Client: The target is the bifunctional protein GlmU from Acidithrix.

Target sequence: MVMAGILLCGGSGSRYRGDTHKLEAPFRGSTVFEHSLAGLRGASIEPIAVVFGVIDLSHLLHEGEVSLLNPNPNLGMASSLAIGLAWAKSLEASEVIVGLGDQPLIGSSPWLTLAHAGETSPIMVATYEGRRRNPVRISRELFDLIPSEGEVGARSLYLQFSAQLLEVECVGEPIDIDTKEELDRWNW

Starting binder: MRQLRQERETYLILLRFAEDTYREKAASGRSTRKALRKIVRAYENYAQALRDVEAAEARERRRRQ

Here is the predicted structure of the unmutated complex.
């Protein structure tokens, strides 16, 4: 039984108007990307992969962590997720846990909680004060039902699997970094 | 060159995934029409990525002569 971790980093960051890509932006002593990845690393699961698109930060990965390239990130977040799921399938992973590279304040606790929750549901979603965010845990039988284009990704399954979907209340700050103003608000 | 080789590898794992999905649907008696269309598209993408790598390698060989 293999559980794989996936961090999606394919977005262009076009709304971020700083000097660099938003994932490279300095954040609390390192970068937005590194804080997001640290959350996943704290789940103590192997293997993990990062899906890059416009920017390639693979030099920041540790040995054993996998870098995957999305050659068409303009097809939306679901295209990056499709690549991660294909990778996980190639390893015969039974489940994946997925999150985003621009969410640096989630921390490790939500990732760890979902990774060790047991096999009670084919889809599990972290909630923060009742609001569904990342990470999301997805069982292998759902991999081929997730669209490979568009911006919705795993959320496309929430209505269809509403009776089976398990919400897992978590502690963390699930903010996205999309603008420099947002970055500055949290960079203390 | 490294990016072109990475793109080739991405398209290969996507092709493998499309093939596996087809086999699973066929074995379980589910509809395979959509899966077959994905295989054709995945093969086309992989073939183009392979040609791109080969073209870049040929240019590199000529530069080194």
């Amino acid at each position: 039984m293999v559980m794989a971790g996936i961090l999606l980093c394919g977005g262009s960051g076009s709304r971020y108007r700083g000097d660099t890509h938003k994932l490279e932006a300095p954040f609390r002593g390192s970068t937005v990307f590194e804080h997001s990845l640290a959350g996943l690393r704290g789940a103590s699961i192997e293997p993990i992969a990062v899906v890059f698109g416009v920017i390639d930060l693979s030099h920041l990965l540790h040995e054993g962590e996998v870098s995957l390239l999305n050659p068409n990130p303009n097809l939306g977040m679901a295209s990056s997720l499709a690549i991660g799921l294909a990778w996980a399938k190639s390893l015969e992973a039974s489940e994946v846990i997925v999150g985003l590279g621009d969410q640096p304040l989630i921390g490790s606790s939500p990732w760890l909680t979902l990774a060790h929750a047991g096999e009670t549901s084919p889809i599990m979603v972290a909630t923060y004060e009742g609001r569904r965010r990342n990470p999301v845990r997805i069982s292998r039988e759902l991999f081929d039902l997730i669209p490979s284009e568009g911006e919705v990704g795993a959320r496309s399954l929430y209505l269809q699997f509403s009776a089976q979907l398990l919400e897992v209340e978590c502690v963390g700050e699930p903010i996205d970094i999309d603008t420099k103003e947002e970055l500055d608000r949290w960079n203390w | 060159m490294r990016q072109l080789r990475q793109e080739r590898e991405t398209y290969l794992i996507l092709l493998r995934f499309a093939e596996d999905t087809y086999r699973e649907k066929a074995a379980s008696g589910r509809s395979t029409r959509k899966a077959l269309r994905k295989i054709v598209r995945a093969y086309e993408n992989y073939a183009q990525a392979l040609r791109d790598v080969e073209a870049a390698e040929a240019r590199e060989r000529r530069r080194r002569q």

Consultant: All structures and binding outcomes here are computational predictions, untested by experiment.

Client: What do the binder mutations Met1Leu and Glu24Met do?

Consultant: Predicted affinity falls sharply. Met1 makes no lasting target contact, but Glu24, on the binder's first helix, forms salt bridges with the target's Lys89 and Arg140. The variant has no reliable pose, plausibly because neutral methionine cannot pair with those positive charges.

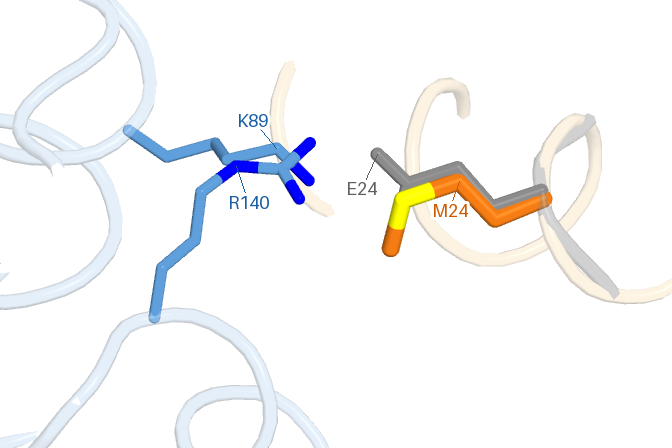
Glu24Met is overlaid on the earlier pose near Lys89 and Arg140, with the old side chain gray, the new one orange and target residues blue. Here and below, any dashes link polar atoms that lie close in one sampled model; only those that persist from model to model count as bonds in the text.

Client: What about Arg33Glu with Ile39Val?

Consultant: Predicted binding is improved, and this variant becomes the current lead. Both positions lie on the binder's second helix and make no stable target contact before or after, so contacts do not explain the gain.

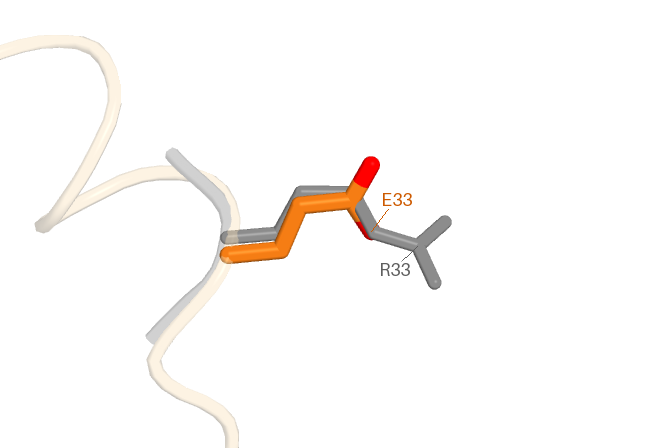
Arg33Glu is shown with no target residue close enough to draw.

Client: And adding Glu7Tyr and Glu24Met to that lead?

Consultant: The pair is predicted to destabilize the complex severely. Glu7, on the first helix, rests against the target's Pro71, but the new contacts are too uncertain to read. Glu24Met again removes the charge facing the target's Lys89 and Arg140, making it a likely suspect.

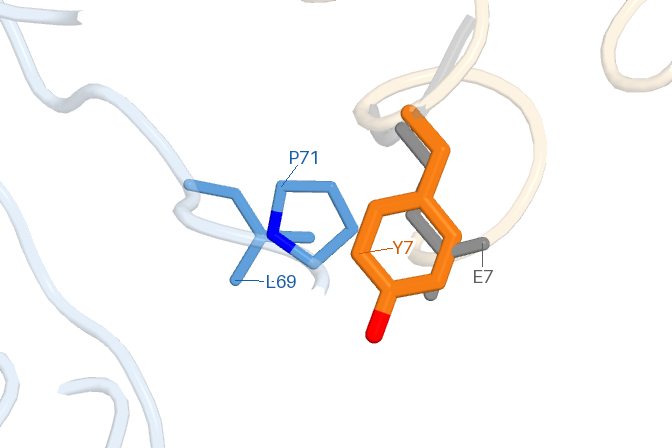
Glu7Tyr is overlaid on the earlier pose beside target Leu69 and Pro71.

Client: How does Leu14Phe fare with Glu24Asp?

Consultant: It underperforms badly in silico, with no dependable pose. Leu14, midway along the first helix, nestles against the target's Ile83, where a bulky ring may not fit. Aspartate keeps the charge at position 24 but may be too short for the salt bridges. Either could be responsible.

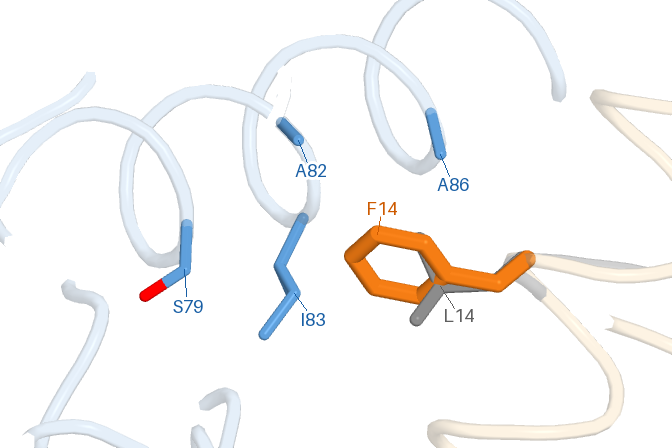
Leu14Phe is overlaid on the earlier pose near target Ala82, Ile83 and Ala86.

Client: Suppose the mutations are Leu14Val and Asp20Gln?

Consultant: Predicted binding is greatly reduced, and the binder's placement becomes uncertain. Valine is still hydrophobic but shorter, and may fall short of the target's Ile83. Asp20 only grazes the target's Lys89, though neutralizing it could also remove some attraction.

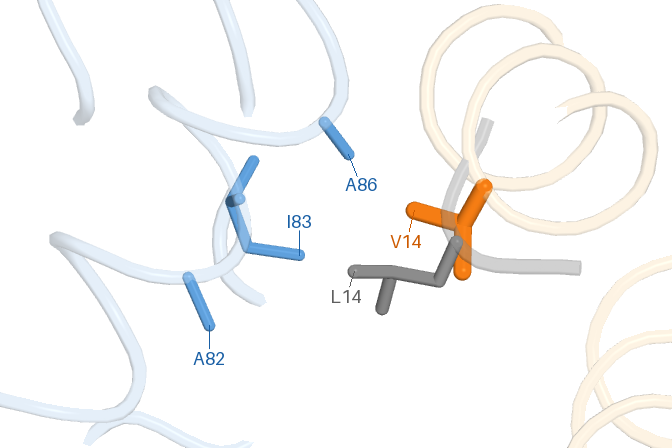
Leu14Val appears with target Ala82, Ile83 and Ala86.

Client: What happens with Gln6Arg and Lys38Gln?

Consultant: They are expected to reduce affinity substantially. Gln6, early in the first helix, lies against Leu69 on a target strand, while Lys38 on the second helix just brushes the target's Asp144. A long, charged arginine may suit that leucine poorly, but there is no credible pose to confirm it.

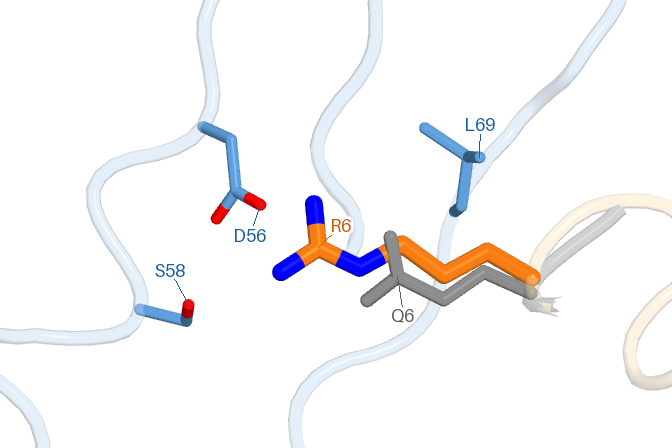
Gln6Arg is overlaid on the earlier pose near target Asp56, Ser58 and Leu69.

Client: And Ile13Leu together with Arg41Met?

Consultant: Predicted affinity drops steeply, with no settled pose. Ile13 on the first helix sits against the target's Ala86, and Arg41 on the second has only a glancing contact with the target's Glu149. Leucine's different branching or the lost positive charge could matter, but such modest contacts do not readily explain so large a loss.

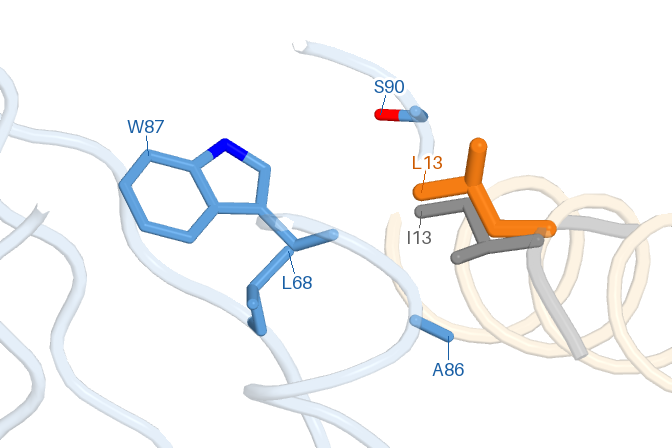
Ile13Leu appears with target Leu68, Ala86, Trp87 and Ser90.

Client: What comes of Thr10Ile with Glu19Ile?

Consultant: This variant is predicted to destabilize the complex greatly, and it has no clear pose. Thr10 hydrogen-bonds to the backbone of the target's Leu69 while fitting against its Pro71 and Ile83. Isoleucine is similarly branched but lacks the hydroxyl. Since the binder's Glu19 has no persistent target contact, losing that hydrogen bond is the likelier cause.

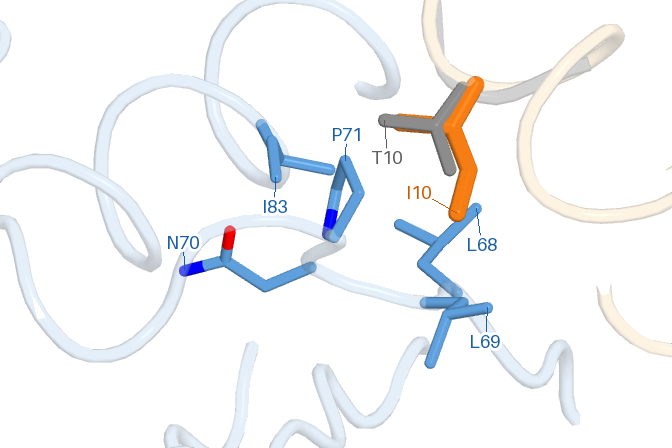
Thr10Ile is overlaid on the earlier pose near target Leu69, Pro71 and Ile83.

Client: How about Glu24Tyr and Arg41Tyr?

Consultant: In silico, they underperform the current lead by a wide margin, leaving the pose unresolved. Tyrosine can form hydrogen bonds, but it lacks the negative charge that Glu24 offers the target's Lys89 and Arg140. Arg41's faint contact with the target's Glu149 seems the smaller thing to lose.

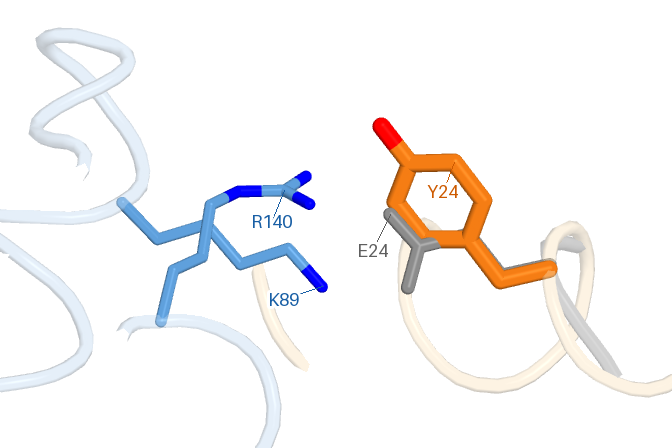
Glu24Tyr is overlaid on the earlier pose beside target Lys89 and Arg140.

Client: What is the effect of Glu7Gln with Phe17Val?

Consultant: Predicted binding is much reduced, and no convincing pose emerges. Phe17, on the first helix, spreads its ring across the target's Ala86, Lys89, Phe143 and Asp144, and valine is probably too small to cover that patch. Glu7Gln keeps a similar shape beside the target's Pro71 and looks the milder mutation.

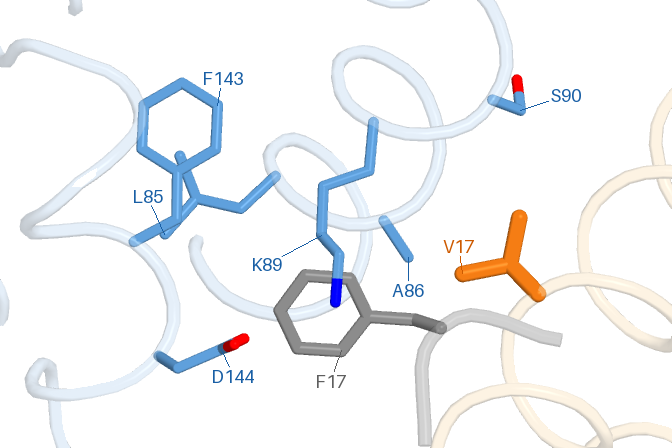
Phe17Val appears with target Ala86, Lys89, Phe143 and Asp144.

Client: And Phe17Asn paired with Arg41Tyr?

Consultant: Expected affinity falls a long way. Asparagine is small and polar, probably a poor substitute for a ring against the target's Ala86 and Phe143. With no trustworthy pose, and Arg41 also changed near the target's Glu149, that remains an inference.

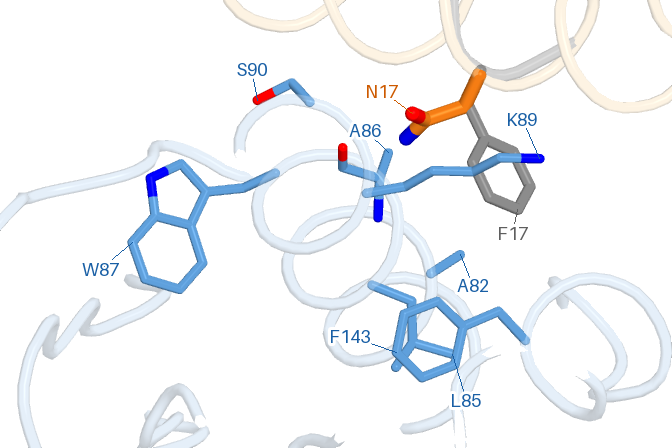
Phe17Asn is overlaid on the earlier pose near target Ala86, Lys89 and Phe143.

Client: What do Thr21Arg and Lys25Glu do together?

Consultant: They are predicted to destabilize the complex markedly, leaving the binder without a definite position. On the first helix, Thr21 rests against the target's Asp144 and Lys25 skims it. Arginine might pair with that aspartate, but it could be too bulky here, and Glu25 could be repelled.

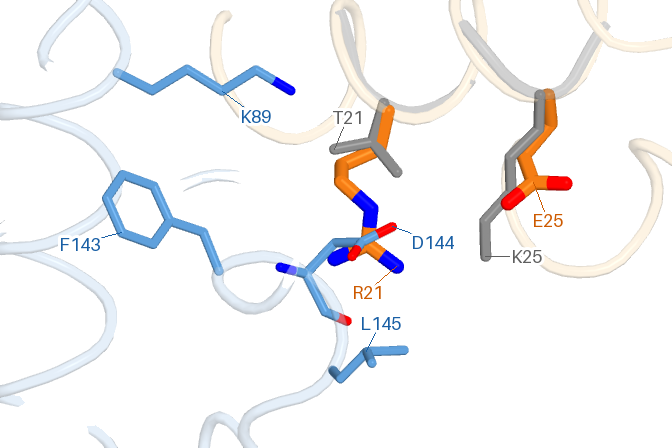
Thr21Arg and Lys25Glu are overlaid on the earlier pose near target Lys89, Phe143 and Asp144.

Client: What about Thr21Lys with Glu24Trp?

Consultant: Predicted affinity plunges, and the pose is unreliable. Lysine puts another long, positive side chain where compact threonine meets the target's Asp144. Tryptophan meanwhile cannot make the salt bridges to the target's Lys89 and Arg140, which alone might account for the result.

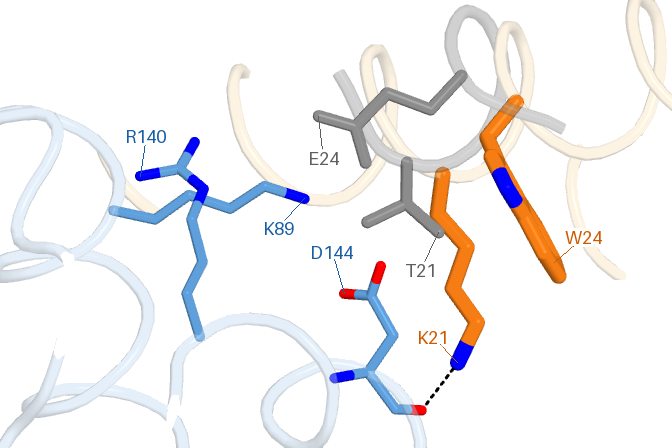
Thr21Lys and Glu24Trp appear with target Lys89, Arg140 and Asp144.

Client: How do Gln6Asp and Leu14Gln compare with the current lead?

Consultant: They underperform it heavily in silico, with no secure pose. Aspartate brings a charge next to the target's Leu69, and glutamine puts a polar amide against its Ile83. Both plausibly weaken packing on those hydrophobic side chains.

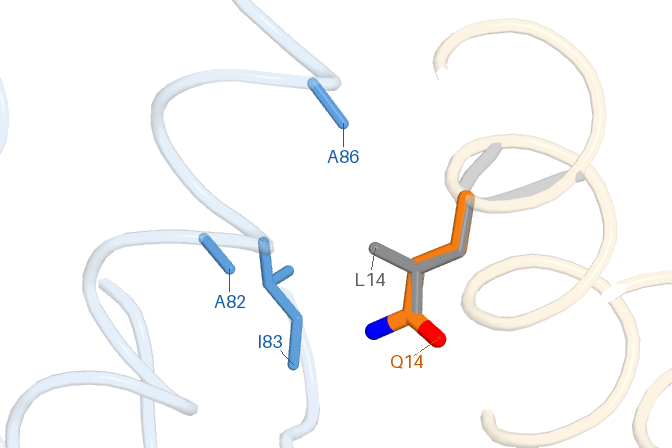
Leu14Gln is overlaid on the earlier pose near target Ala82, Ile83 and Ala86.

Client: And Gln6Arg combined with Phe17Glu?

Consultant: A large reduction in affinity is expected, and the binder's placement is again in doubt. Arginine returns beside the target's Leu69, while glutamate replaces the ring covering its Ala86 and Phe143. The target's Lys89 could attract glutamate, but lost packing and repulsion from its Asp144 may outweigh that.

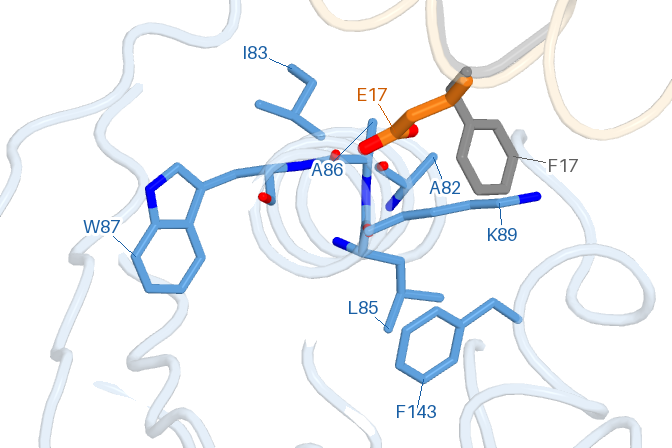
Phe17Glu is overlaid on the earlier pose near target Ala86, Lys89 and Phe143.

Client: What happens with Glu7Tyr and Asn45Asp?

Consultant: Predicted affinity rises, making this variant the current lead. Where Glu7 meets only the target's Pro71, Tyr7 lies against both Pro71 and Leu69, and its broad ring plausibly covers more hydrophobic surface. Position 45, on the second helix, has no stable target contact before or after, though the two mutations are not tested apart. The result also suggests that Glu24Met drives the loss in the earlier Glu7Tyr variant.

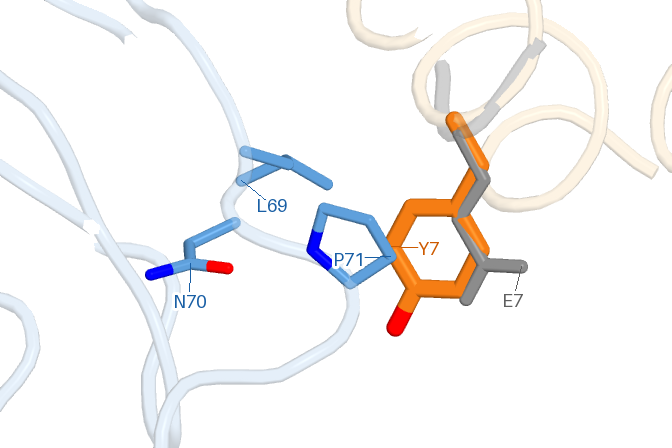
Glu7Tyr appears with target Leu69, Asn70 and Pro71.

Client: Which design is best overall?

Consultant: That last variant, which carries Glu7Tyr, Arg33Glu, Ile39Val and Asn45Asp. It far outperforms the starting binder in silico, and its interface is predicted with confidence.

Final binder: MRQLRQYRETYLILLRFAEDTYREKAASGRSTEKALRKVVRAYEDYAQALRDVEAAEARERRRRQ

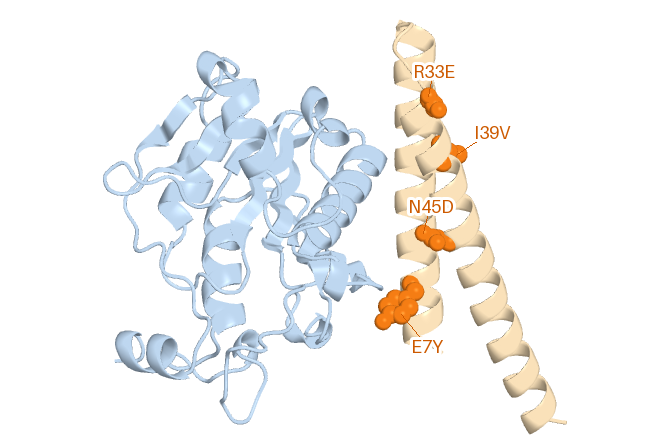
The whole final complex shows the target in pale blue and the binder in pale orange, with side chains that differ from the start as orange spheres.

Client: So what does this target want from a binder?

Consultant: The predictions favor an interface carried by the binder's first helix. At one end, they favor neutral Gln6 and aromatic Tyr7 against the target's Leu69, with the ring also covering its Pro71. The binder's Thr10 supplies a small side chain that hydrogen-bonds to the backbone of that same leucine. Its Tyr11, never varied, meets the target's Pro71 and hydrogen-bonds to Asn72.

In the middle, they favor hydrophobic side chains of matching shape: Ile13 on the target's Ala86, Leu14 on its Ile83, and the large Phe17 ring across its Ala86, Lys89, Phe143 and Asp144. At the far end, they favor compact Thr21 beside the target's Asp144, and Glu24, with both the charge and the reach to pair with its Lys89 and Arg140.

Because every variant changes two residues, the individual rules are inferences. Still, the predictions argue against a charge at binder position 6, losing the hydroxyl at 10, reshaping 13 or 14, a smaller or polar residue at 17, a long positive one at 21, and replacing the glutamate at 24. Second-helix positions 33, 39 and 45, which make no lasting target contact, appear more open to change.